Biochemist: The target is a DUF3889 domain-containing protein from Paenibacillus beijingensis: MLIWAVPALWAVPSISSAEPSYARFGRIAVKETIAKYGAEVVDYRYDGRFPLPDDMAEERFRLWLRKENREFGVTVHMTIVPSTNRLVSIRWESGTS

The starting antibody Fv, numbered sequentially along each chain, is: VH: QVQLVQSGAEVKKPGASVKVSCKASGYTSGGHRSHWVRQAPGQGLEYMGWIGVPIDLRNYAQKFQGRVTMTRDTSISTVYMEVRRLRSDDTAVYYCATLDPYDDVWGQGTLVTVSS VL: DIVMTQSPSSLSASVGDRVTITCRASQNVNNALHWYQHEPGKAPKLLIYAASNLQGGVTSRFSGSGSGTDFTLTISTLQPEDFATYYCLQGYRGRYTFGGGTKVDIK

Structural biologist: No experiments stand behind these structures or binding outcomes; all are predictions.

Biochemist: Is heavy S29->D + light R93->N expected to bind worse?

Structural biologist: The serine grazes target Y22, and the arginine rests against target W64. Yes, it is predicted far worse. No reliable pose emerges, so neither edit can be singled out.

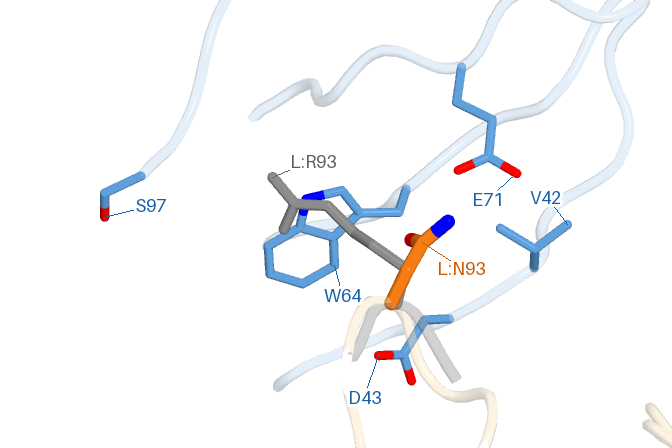
Light R93->N overlaid on the earlier pose, with old side chain gray, new orange, and target D43, W64 and E71 blue. Throughout, dashed lines are the polar contacts of just the one model drawn; the text counts only contacts that most of the models share.

Biochemist: Would one anticipate weaker predicted binding from heavy G52->V + heavy I55->V?

Structural biologist: The glycine brushes target Y44; the isoleucine contacts target G26 and Y44. No, far better binding is predicted, and this becomes the incumbent. Both valines meet target Y44, and heavy V55 also touches target G26 and V30. Although other contacts with that tyrosine disappear, compact hydrophobic groups probably fit well between helix and strand.

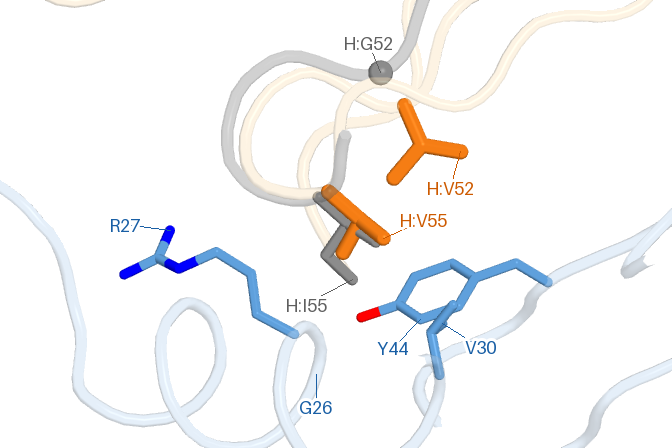
Heavy G52->V + heavy I55->V beside target G26, R27, V30 and Y44.

Biochemist: Does heavy H32->G + heavy R33->K + heavy P54->D retain less predicted affinity than the incumbent?

Structural biologist: The histidine skims target Y22. The arginine pairs with target D43 and hydrogen-bonds to Y44's backbone; the proline touches target A23 and bonds through its backbone to R27. No, predicted affinity is about the same, so the incumbent stays. The replacements preserve those contacts, which may explain the tie.

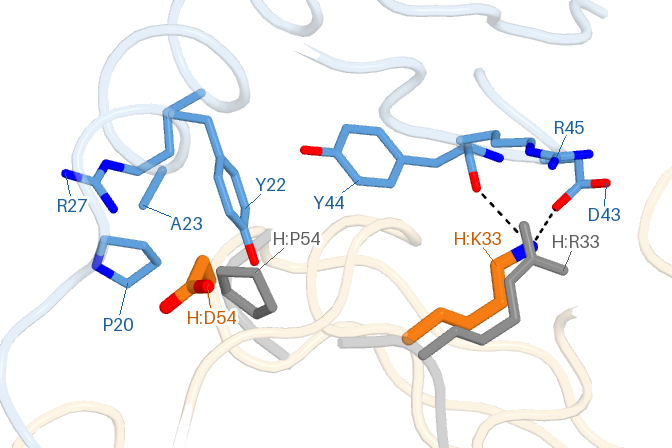
Heavy R33->K + heavy P54->D with target A23, R27, D43 and Y44.

Biochemist: Is heavy R33->K + heavy P54->D + light G91->D an upgrade?

Structural biologist: The heavy residues start as just described, and the glycine's backbone bonds to target R45. Yes, it's a predicted upgrade, and all three edits carry forward. Light D91 adds a salt bridge to target R45. That plausibly helps, but this mutant also keeps heavy H32, so the previous one doesn't isolate the cause.

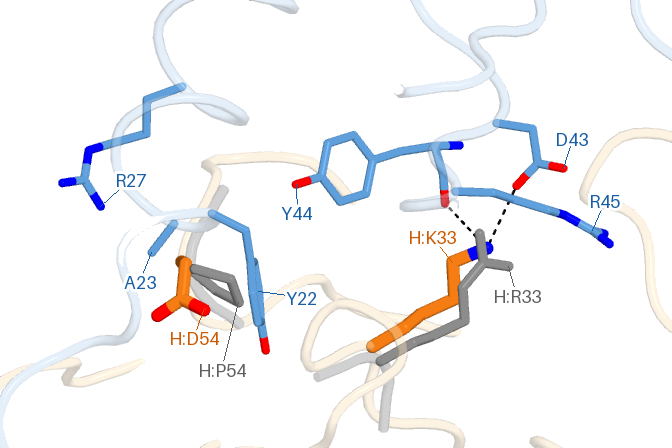
Heavy R33->K + heavy P54->D near target A23, R27, D43 and R45.

Biochemist: Is heavy Y27->A + light D91->Y + light R93->I predicted to be the better binder?

Structural biologist: The tyrosine lies against target E19 and P20, the aspartate pairs with target R45, and the arginine contacts target W64. No, predicted far worse. The pose moves, and of the replacements only isoleucine holds contact, with target W64 and E71. Lost aromatic packing and charge pairing may both matter.

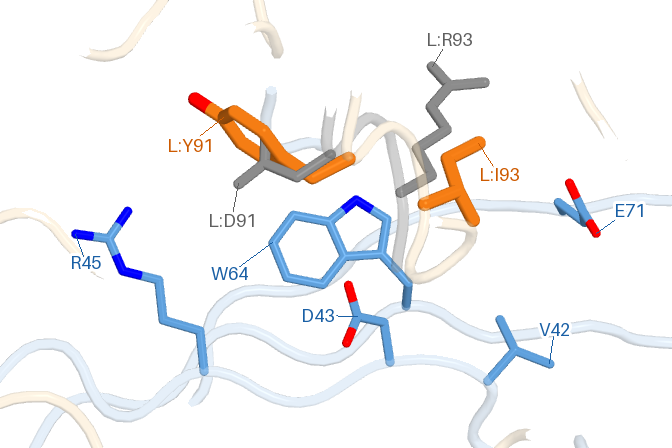
Light D91->Y + light R93->I with target R45, W64 and E71.

Biochemist: Is heavy V52->D + light R95->P + light Y96->M expected to bind worse?

Structural biologist: The valine meets target Y44, the arginine forms a salt bridge with target E71, and the tyrosine grazes target R45. Yes, computed binding is far worse, with no dependable pose. Burying a charge while removing a salt bridge is probably costly.

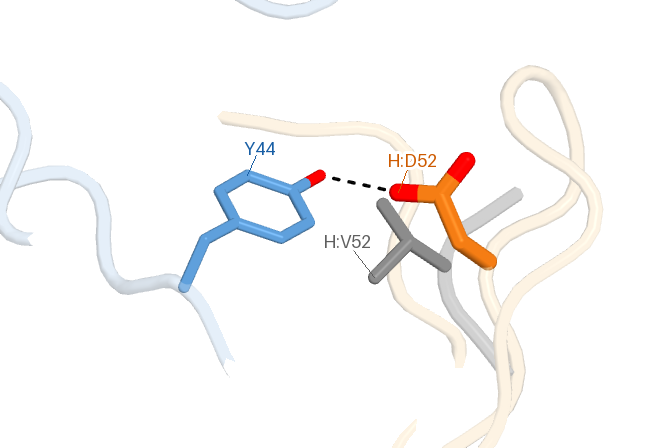
Heavy V52->D beside target Y44.

Biochemist: Would heavy K33->L + heavy W50->F be expected to bind less well than the incumbent?

Structural biologist: The lysine pairs with target D43 and bonds to Y44's backbone; the tryptophan leans on target D43. Yes, predicted binding is far weaker, and the pose is uncertain. Leucine cannot make lysine's polar contacts, a possible cause.

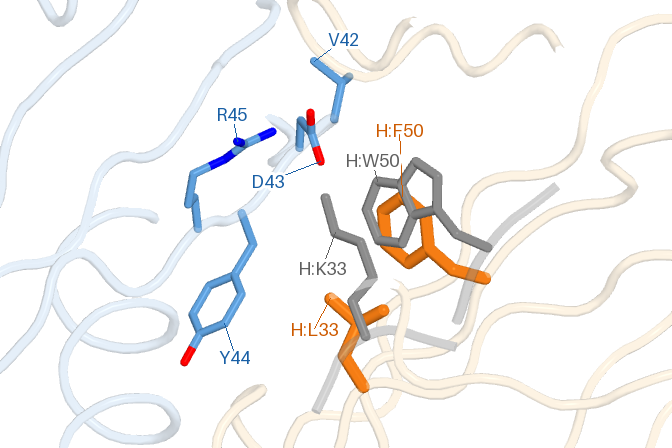
Heavy K33->L + heavy W50->F along target V42 through R45.

Biochemist: Does heavy Y27->S + heavy D54->N + light Y96->R retain less modelled affinity?

Structural biologist: Heavy Y27 contacts target E19 and P20, heavy D54 meets target A23 and R27, and light Y96 brushes target R45. Yes, it is predicted to retain far less. Asparagine keeps the aspartate's contacts and arginine pairs with target D43, but serine loses touch and the pose shifts. The new bridge apparently cannot compensate.

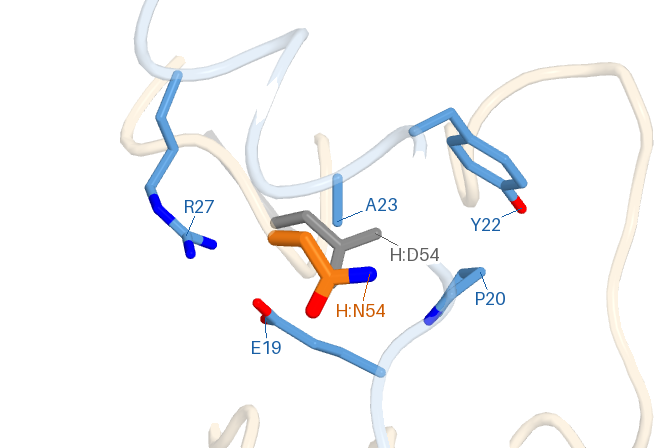
Heavy D54->N near target E19, A23 and R27.

Biochemist: Is heavy D103->L + light N30->R an upgrade?

Structural biologist: Neither original residue consistently touches the target. No, it's a predicted sideways move, and the incumbent stays. Neither replacement engages either, which may explain the tolerance, although heavy Y27 loses its packing and heavy G30 gains a backbone bond to target Y22.

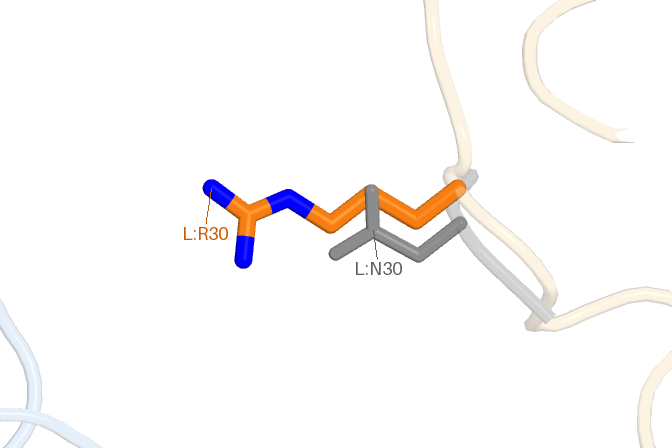
Light N30->R, with no target residue nearby.

Biochemist: Is heavy D54->P + light D91->W predicted to be the better binder?

Structural biologist: The heavy aspartate meets target A23 and R27; the light one pairs with target R45. No, predicted worse. Proline keeps only the target A23 contact, tryptophan lies against target R45, and heavy V55 loses some packing. Bulk seems a poor substitute for the polar contacts.

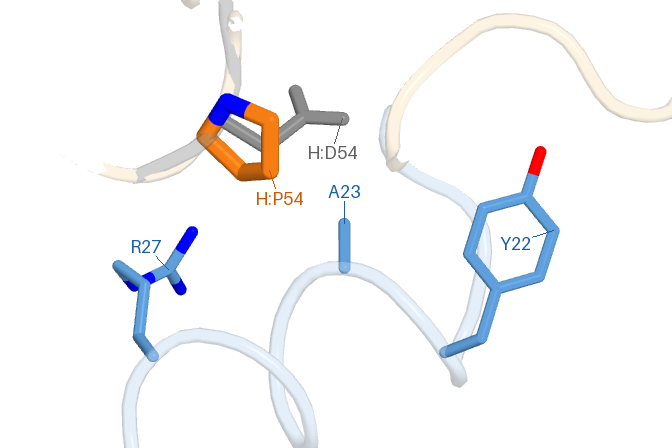
Heavy D54->P beside target Y22, A23 and R27.

Biochemist: Is heavy S29->F + heavy V55->I expected to bind worse?

Structural biologist: The serine now skims target Y46, while the valine nestles among target G26, R27, V30 and Y44. Yes, far worse binding is expected. The antibody shifts, phenylalanine finds no stable partner, and isoleucine keeps only target R27 and Y44. The larger residues may spoil a close fit.

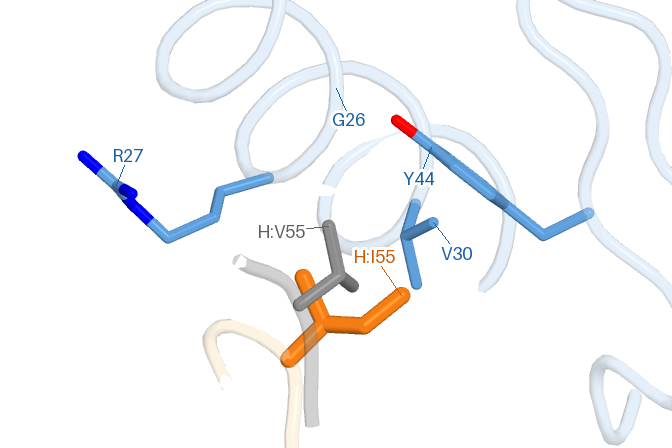
Heavy V55->I among target G26, R27, V30 and Y44.

Biochemist: Would one anticipate weaker predicted binding from heavy V53->P + light A32->S + light N53->S?

Structural biologist: None of these has a lasting target contact. No, better binding is predicted, and this becomes the incumbent. The replacements have none either, so direct contacts don't explain it. Proline might stiffen the loop, and heavy D54 no longer sits near the like-charged target E19.

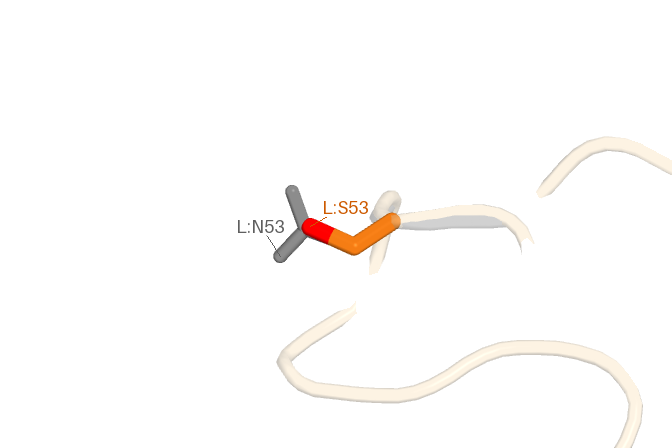
Light N53->S in superimposed binders, with no target residue nearby.

Biochemist: Does heavy K33->N + heavy W50->R + heavy N59->I retain less computed affinity?

Structural biologist: The lysine and tryptophan engage target D43, and the asparagine bonds to target V42's backbone. Yes, predicted affinity is far lower, with no trustworthy pose. Changing all three probably dismantles the hold on that strand.

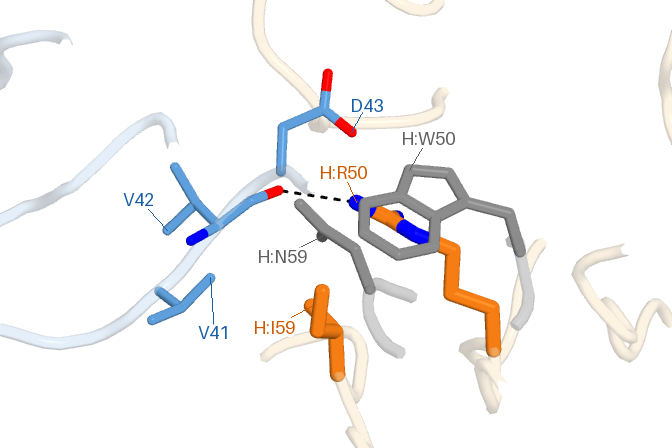
Heavy W50->R + heavy N59->I along target V41, V42 and D43.

Biochemist: Is heavy R58->T + light V29->I an upgrade?

Structural biologist: Neither residue is in regular contact with the target. No, the prediction is a sideways move, leaving the incumbent in place. The new side chains also stay uninvolved, presumably why little changes.

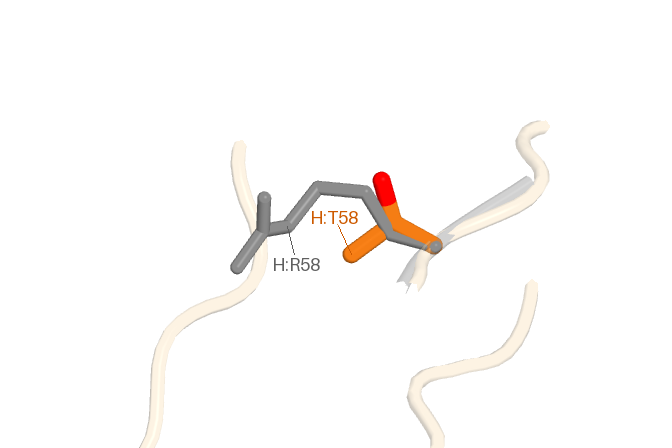
Heavy R58->T, with no target residue nearby.

Biochemist: Is heavy W50->F + heavy L57->I predicted to be the better binder?

Structural biologist: The tryptophan rests on target D43, the leucine on target V41 and Y44. No, predicted worse. Those contacts survive and isoleucine adds target V30, but heavy D54 loses its backbone bond to target R27. Exact shape seems to matter.

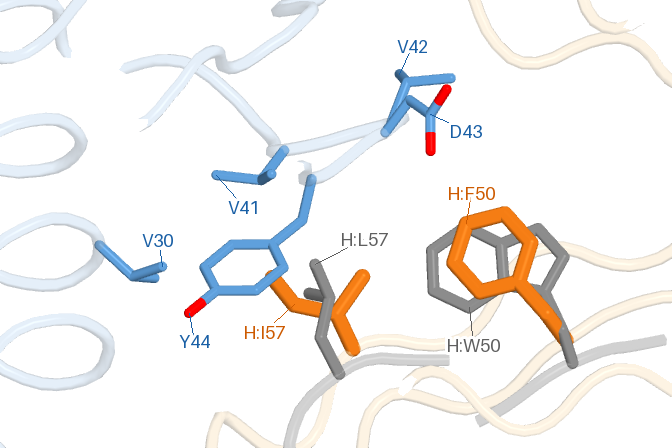
Heavy W50->F + heavy L57->I with target V30, V41, D43 and Y44.

Biochemist: Is heavy V52->F + heavy D54->E + heavy V55->I expected to bind worse?

Structural biologist: Both valines meet target Y44, heavy V55 also touches target G26 and R27, and the aspartate contacts target A23 and R27. Yes, modelled binding is far worse. Most contacts persist, but glutamate loses target A23 and the pose moves. Three enlargements probably crowd the loop.

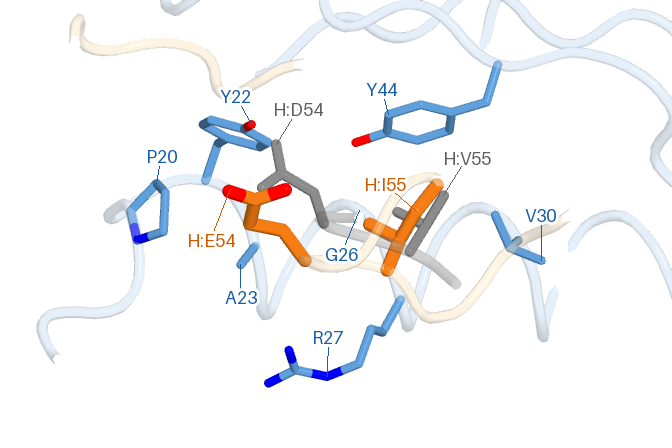
Heavy D54->E + heavy V55->I near target A23, G26, R27 and Y44.

Biochemist: Would heavy V52->M + heavy L57->F + light Y96->R be expected to bind less well than the incumbent?

Structural biologist: Valine and leucine contact target Y44, leucine also meets target V41, and tyrosine grazes target R45. Yes, predicted binding is far weaker. Without a credible pose, crowding around target Y44 and repulsion from target R45 are only guesses.

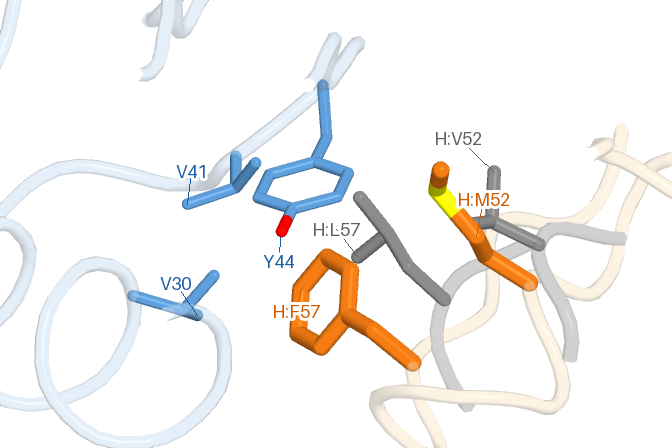
Heavy V52->M + heavy L57->F beside target V30, V41 and Y44.

Biochemist: Which design comes out best overall?

Structural biologist: The one carrying heavy R33->K + G52->V + V53->P + P54->D + I55->V and light A32->S + N53->S + G91->D. It has a confidently modelled interface and is predicted to bind far better than the start: VH: QVQLVQSGAEVKKPGASVKVSCKASGYTSGGHKSHWVRQAPGQGLEYMGWIVPDVDLRNYAQKFQGRVTMTRDTSISTVYMEVRRLRSDDTAVYYCATLDPYDDVWGQGTLVTVSS VL: DIVMTQSPSSLSASVGDRVTITCRASQNVNNSLHWYQHEPGKAPKLLIYAASSLQGGVTSRFSGSGSGTDFTLTISTLQPEDFATYYCLQDYRGRYTFGGGTKVDIK

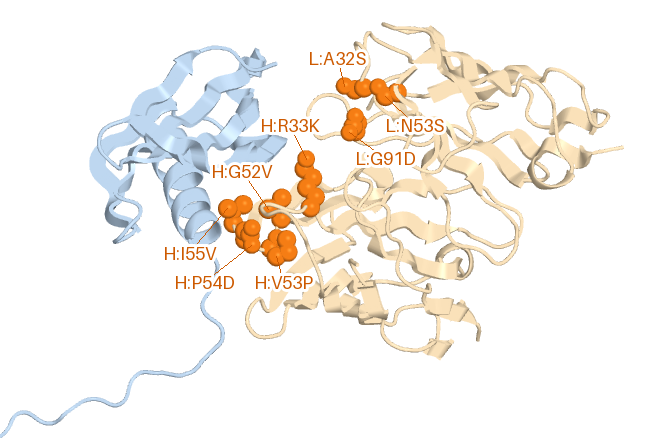
The whole final complex, with target pale blue, binder pale orange, and side chains changed from the start as orange spheres.

Biochemist: What does this target want from a binder?

Structural biologist: The predictions favor compact hydrophobic packing around target Y44 and the neighboring helix, supplied by heavy V52, V55 and L57, with heavy D54 meeting target A23 and R27. Along the strand, they favor a positive side chain at heavy 33 and tryptophan at heavy 50 against target D43, plus hydrogen bonds from heavy N59 and the light G94 backbone.

They also favor keeping light R93 against target W64 and light R95 paired with target E71. An acid at light 91 may suit target R45, though that bridge isn't among the final model's main contacts.

They disfavor enlarging the heavy 52 to 57 cluster, charging heavy 52, removing the charge at heavy 33, or putting aromatics at light 91. Since the edits come in groups, each single-position preference remains an inference.